# Tuning a minibinder against a nucleotidyl transferase domain

A binder at this site faces a mixed chemical problem: it has to cover nonpolar side chains while accommodating the arginines and acids around them, and burying a charge without a partner is costly. The target was a polymerase nucleotidyl transferase domain-containing protein from an unclassified Verrucomicrobiota bacterium.

Target sequence: MDESLLRAILGKIVEHCRPQRVILFGSRARGDARTDSDVDLLVEMETSDPMPERRRKIRELFHGRRWGLDVLVYTPAEMAQRRGSLASIVGEIEREGRLLYERH

Starting minibinder, 75 residues: PSEKERKEIIEKLAEAAIETIEKIKKENGEDTDKTALLDFAAKVIKGIIKLFPGGQVSEEIIEDLVKRFREVIFN

Predicted starting complex, target first:
């Protein structure tokens, strides 16, 4: 059930965004999610959009959804910059999250 | 400042930042810009490091702050 939802979400993101990686984090990645828990995703993709626009565009793919969606979107360069900082929460998400997709 | 005084200041700064994050989340609900909150949290941590230079803020303290801010931002 949750895996079927994740697979559908991933397929739509990959089709429309062509990401380098998609990482699941939060309670669903930890295995302690409740039925009503948000889906927390970090999407690494090339984009020239400002940060708020990136989140908005992905959330629009799931218009009318009955489940919570948290999306963070960073370019590979932005991920690399944050990966080098111990103060970066994004870096921790990358290390602790569940890799759902990685482009070859 | 003594080690005890330093830890008290760090804790007060962390608590103030957490309160700010909680207020923003309450005011904005599902529209909360979590990317902005992540950037804010990173700036608070970096500011704490600058306030106590010379390695006075250990990696364990930094990692704890990161985890606490992540939990508050994402519940």
């Amino acid at each position: 059930m949750d895996e079927s939802l994740l697979r559908a979400i991933l397929g739509k993101i990959v089709e429309h965004c062509r990401p380098q990686r998609v990482i699941l984090f939060g309670s669903r990645a930890r295995g302690d999610a409740r039925t009503d828990s948000d889906v927390d995703l970090l999407v690494e993709m090339e984009t020239s959009d400002p940060m708020p626009e990136r989140r908005r565009k992905i959330r629009e793919l799931f218009h009318g959804r009955r489940w919570g969606l948290d999306v963070l979107v960073y370019t590979p360069a932005e991920m690399a910059q944050r990966r080098g900082s111990l103060a970066s929460i994004v870096g921790e998400i990358e290390r602790e999250g569940r890799l759902l997709y990685e482009r070859h | 400042p003594s080690e005890k005084e330093r830890k008290e200041i760090i804790e007060k700064l962390a608590e103030a930042a957490i309160e700010t994050i909680e207020k923003i989340k309450k005011e904005n609900g599902e529209d909360t810009d979590k990317t902005a909150l992540l950037d804010f949290a990173a700036k608070v941590i970096k500011g704490i490091i600058k306030l106590f230079p010379g390695g006075q803020v250990s990696e364990e303290i930094i990692e704890d702050l990161v985890k606490r801010f992540r939990e508050v931002i994402f519940n």

Helices 2 and 3 of the binder made most of the contacts, facing nonpolar target residues such as F25, L72, L86 and I89 and charged ones such as R30, D70, R82 and E92. All structures and binding effects were computed, and none was measured. Each round was compared with the best design so far.

## Round 1: L38K

Under L38K, predicted affinity fell sharply. In helix 2, the binder's L38 had packed against target L72 and I89, whereas the lysine variant could not be placed reliably. A charge was probably too costly on this oily patch.

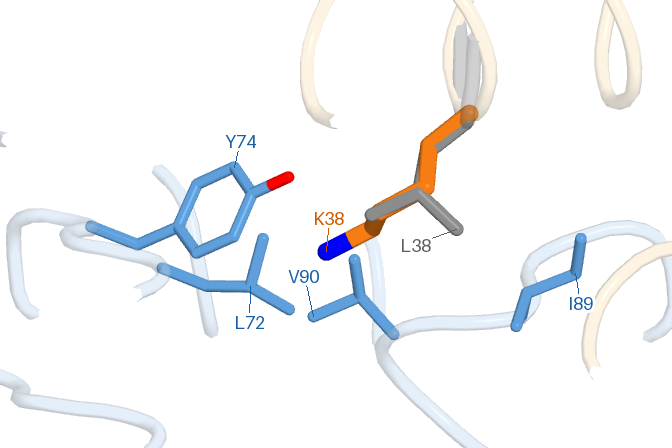
L38K laid onto the earlier pose near target L72, Y74, I89 and V90, with the old side chain gray, the new one orange and target residues blue. Dashes in these pictures mark polar contacts in a single prediction; the text goes by what most predictions agree on, which may be fewer bonds.

## Round 2: D39K

The binder was changed by D39K, and a large predicted impairment followed. D39, in helix 2, had formed a salt bridge with target R82. The variant had no dependable binding mode, plausibly because attraction had become repulsion.

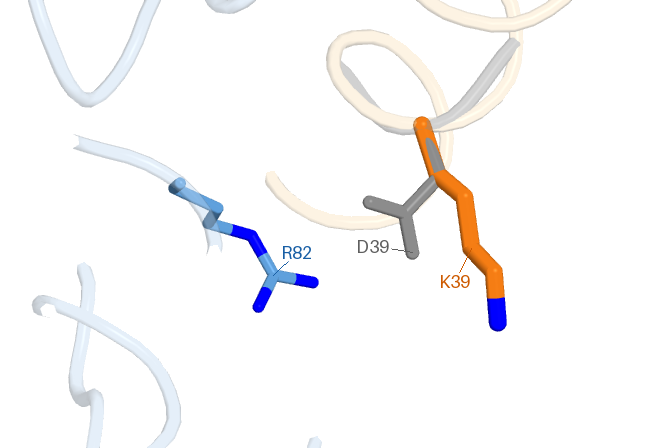
D39K laid onto the earlier pose beside target R82.

## Round 3: F74Y

F74Y likely made a far poorer binder. F74, at the end of helix 3, had rested on target F25, L72 and I93. Tyrosine added only a hydroxyl, yet the docking became uncertain, suggesting little tolerance for extra size or polarity.

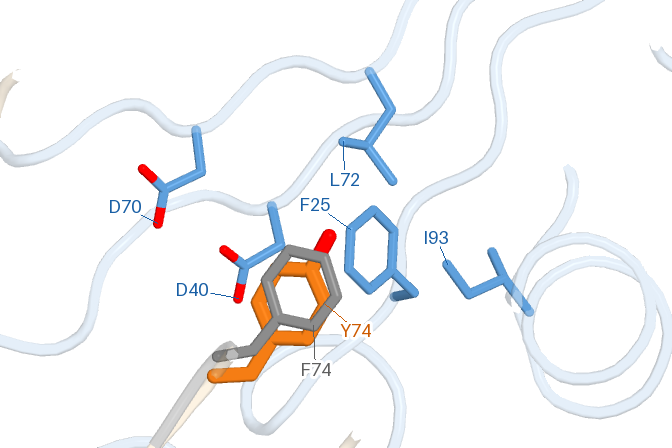
F74Y among target F25, D40, D70, L72 and I93.

## Round 4: L38I

Given L38I, the binder was expected to bind much better. Isoleucine touched target L72 and I89 just as leucine had, while binder F74 traded target I93 for D70. These contacts did not explain so large a gain, though branching nearer the backbone may have improved the fit. L38I was carried forward.

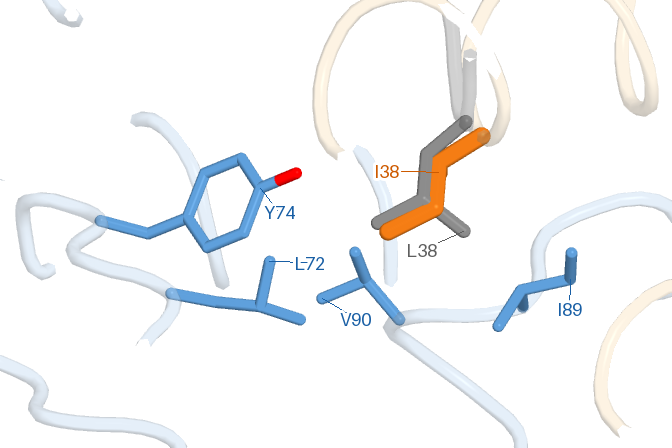
L38I beside target L72, Y74, I89 and V90.

## Round 5: K67P

Owing to K67P, the modelled complex weakened greatly. The binder's K67 had formed a salt bridge with target E96, while proline only grazed target E92. Proline also lacks a backbone NH and may have distorted helix 3, so the lost bridge need not have been the main cause.

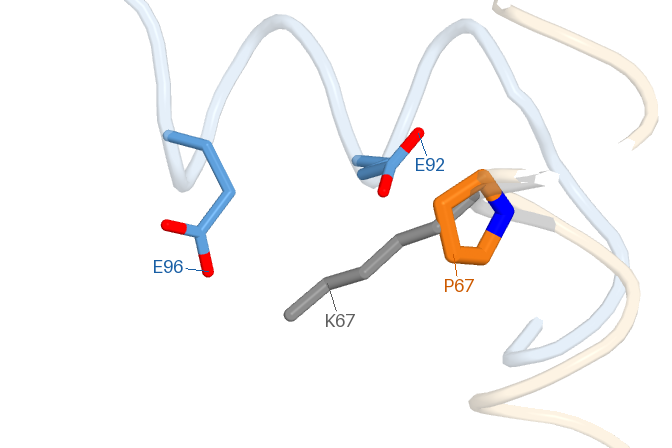
K67P near target E92 and E96.

## Round 6: F74L

The thing to know about F74L was that it greatly weakened the predicted interaction. The binder's phenylalanine had reached target F25, D70 and L72, but leucine reached only F25. Nonpolar character alone was apparently insufficient without the broad ring.

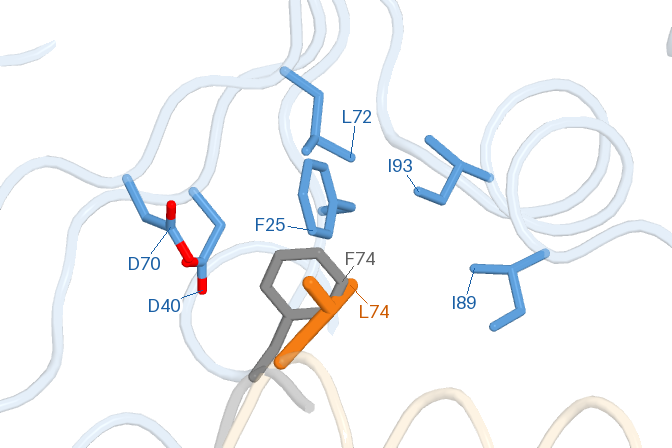
F74L among target F25, D40, D70, L72, I89 and I93.

## Round 7: I62E

With I62E, computed affinity dropped steeply. I62, in helix 3, had leaned on target L86, and the glutamate variant found no convincing placement. A leucine offers a carboxylate nothing to replace the water it sheds, which probably accounted for the loss.

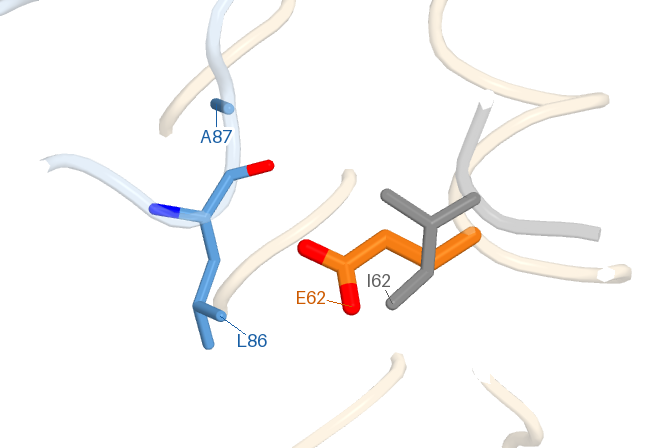
I62E next to target L86 and A87.

## Round 8: F74H

After F74H, predicted binding was severely impaired. The phenylalanine's contacts with target F25, D70 and L72 gave way to an uncertain complex. Histidine is aromatic but smaller and more polar. Together with tyrosine and leucine, it suggested that this position needed a large, wholly nonpolar ring.

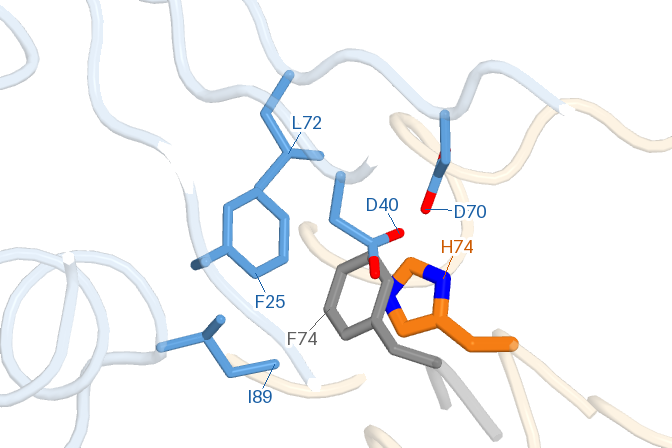
F74H among target F25, D40, D70, L72 and I89.

## Round 9: E71A

E71A likely gave a poorer binder than the best design so far. The glutamate in helix 3 had paired with target R30, whereas alanine made no lasting contact. That salt bridge seemed useful, perhaps also offsetting the like charge of binder R70 near the same arginine.

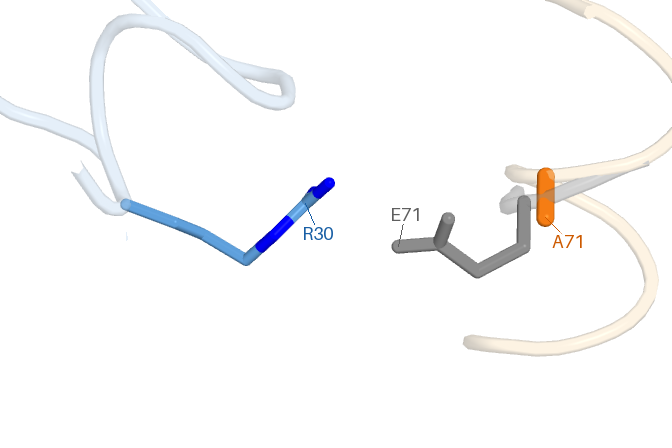
E71A opposite target R30.

## Round 10: T35E

With T35E, the binder was predicted to bind better. In helix 2, threonine had touched target M51 and Y74, while glutamate lay against target L72. This exchange did not clearly explain the gain, although a longer, acidic side chain may have suited the arginine-rich surroundings. T35E was kept alongside L38I.

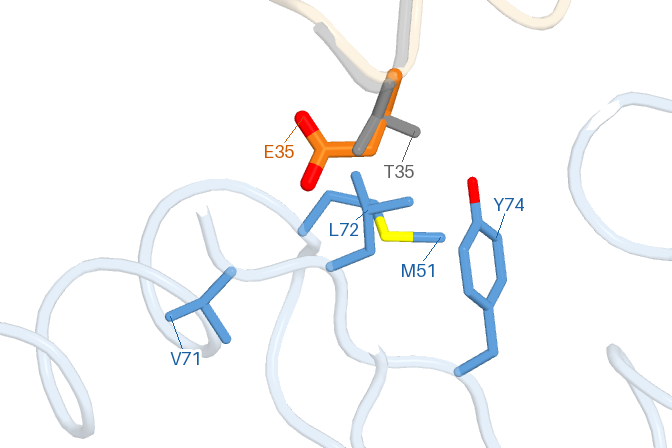
T35E near target M51, V71, L72 and Y74.

## Round 11: F74L

Owing to F74L, now made with E35 present, the modelled complex weakened. Leucine kept target F25 and L72 but lost the phenylalanine's contact with D70. The penalty was milder than in round 6, possibly because the L72 contact survived, but the ring was still preferred.

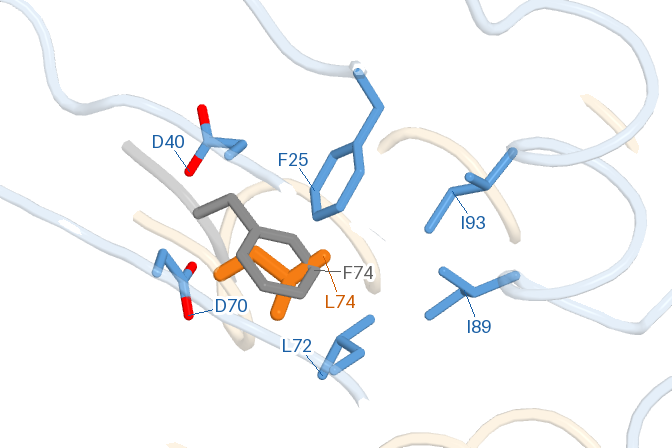
F74L in the E35 design, among target F25, D40, D70, L72, I89 and I93.

## Round 12: V66N

What mattered about V66N was that it greatly weakened predicted binding. In helix 3, valine had packed against target A87, I89 and E92. Asparagine gained a hydrogen bond to the backbone of target L86 but lost I89, and binder R70 stopped packing against E92. The new bond apparently could not repay the lost packing.

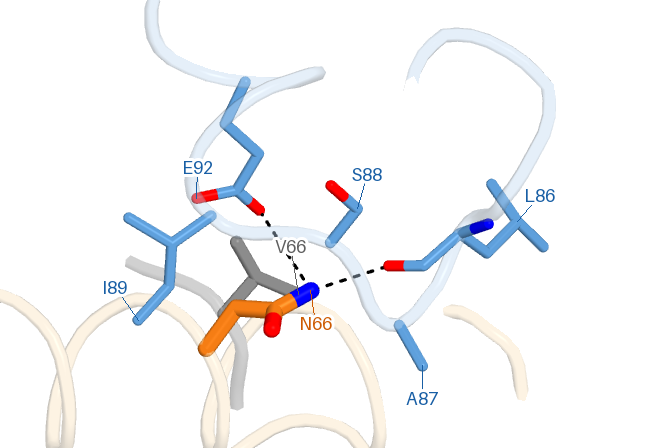
V66N beside target L86, A87, S88, I89 and E92.

## Round 13: R70V

Under R70V, predicted affinity moved far downward. The binder's arginine, in helix 3, had lain along target I89, E92 and I93 and formed a salt bridge with E92. Valine kept only packing on E92.

Elsewhere, binder A41, I62 and F74 gained contacts with target I89, A87 and I93, respectively, while binder K46 lost A87. The arginine's reach and charge pairing seemed to outweigh both these gains and any repulsion from target R30.

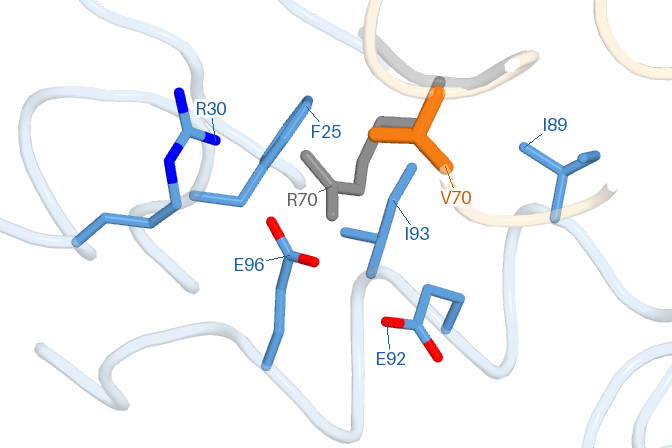
R70V among target F25, R30, I89, E92, I93 and E96.

## Round 14: T20I

The change to T20I had essentially no net effect on computed binding. Neither residue at this helix 1 position made steady contact with the target, which probably explained the indifference. The mutation was not kept.

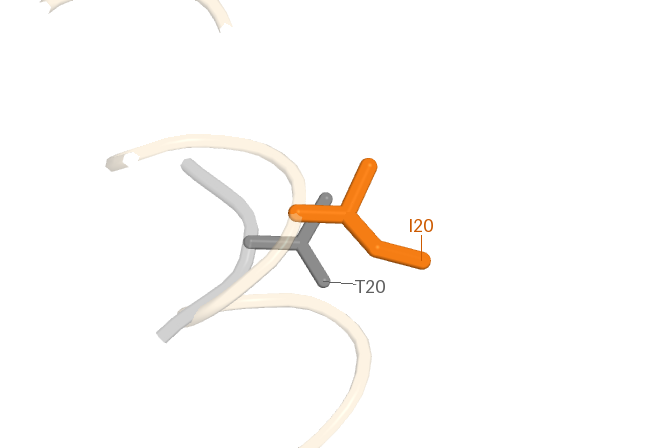
T20I, with no target residue close enough to be drawn.

## Round 15: A42D

A42D likely made a better binder. In helix 2, alanine had only brushed target A87. Aspartate packed against target S88 and formed a hydrogen bond to the backbone of I89, while binder I62 gained contact with A87.

The target passes from loop to helix here, and a carboxylate can satisfy the exposed backbone NH groups at a helix's start. Unlike V66N, this mutation added a hydrogen bond while giving up almost no packing, which may explain the difference. A42D was carried forward.

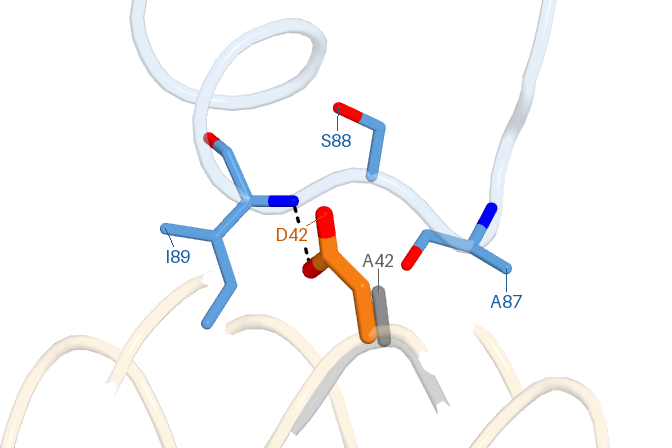
A42D beside target A87, S88 and I89.

## Round 16: E63N

Given E63N, the binder was expected to bind about as before. Both side chains in helix 3 merely skimmed target L86, and binder I62 lost its contact with A87 at no evident cost. The mutation was not kept.

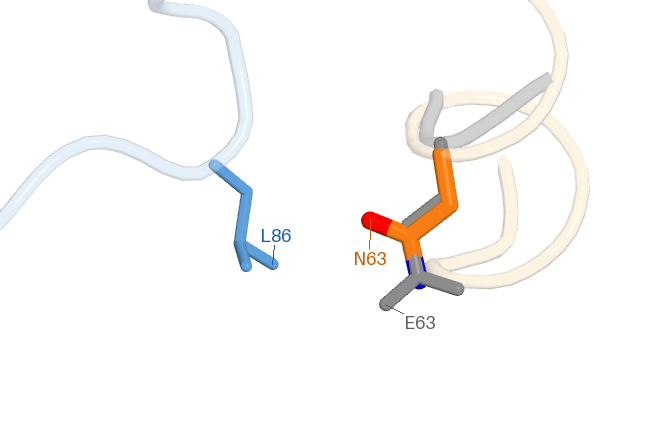
E63N near target L86.

## The final design: T35E+L38I+A42D

The best design overall carried T35E+L38I+A42D, all in helix 2, and was predicted to bind far better than the start.

Final sequence: PSEKERKEIIEKLAEAAIETIEKIKKENGEDTDKEALIDFADKVIKGIIKLFPGGQVSEEIIEDLVKRFREVIFN

Its interface was modelled with confidence. Binder E35 now touched target M51 as well as L72 and formed a salt bridge with R55, which had not appeared in round 10. Binder E30 and K34 paired with target R59 and D70, respectively, while the early bridge from binder D39 to target R82 was no longer seen.

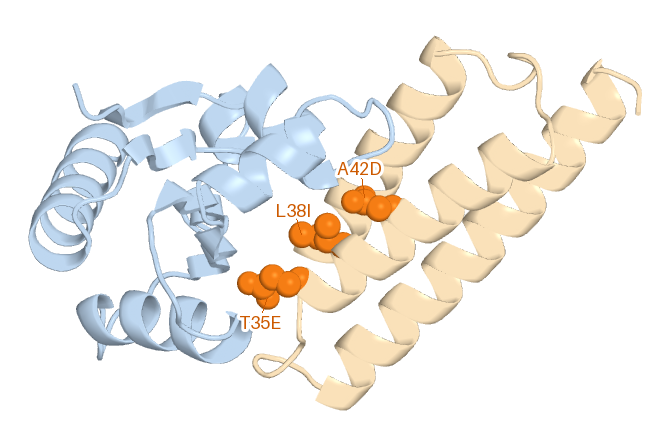
The whole final complex, with the target pale blue, the binder pale orange and side chains that differ from the start as orange spheres.

## What this target wants from a binder

The predictions favored nonpolar side chains at four binder positions: isoleucine at 38 against target L72 and I89, isoleucine at 62 against L86, valine at 66 against A87 and I89, and phenylalanine at 74 against F25 and L72. Every polar or charged replacement tried at these positions was strongly disfavored. Shape seemed to matter too, since leucine was poorer at both 38 and 74.

Around that core, the predictions favored glutamate at binder position 35 near target R55, aspartate at 42 for the I89 backbone, arginine at 70 for E92 and glutamate at 71 for R30. Binder positions 20 and 63 tolerated the one change tried at each. The models argued against reversing the charge at binder position 39, putting proline at 67 within helix 3, and trading nonpolar packing for a hydrogen bond.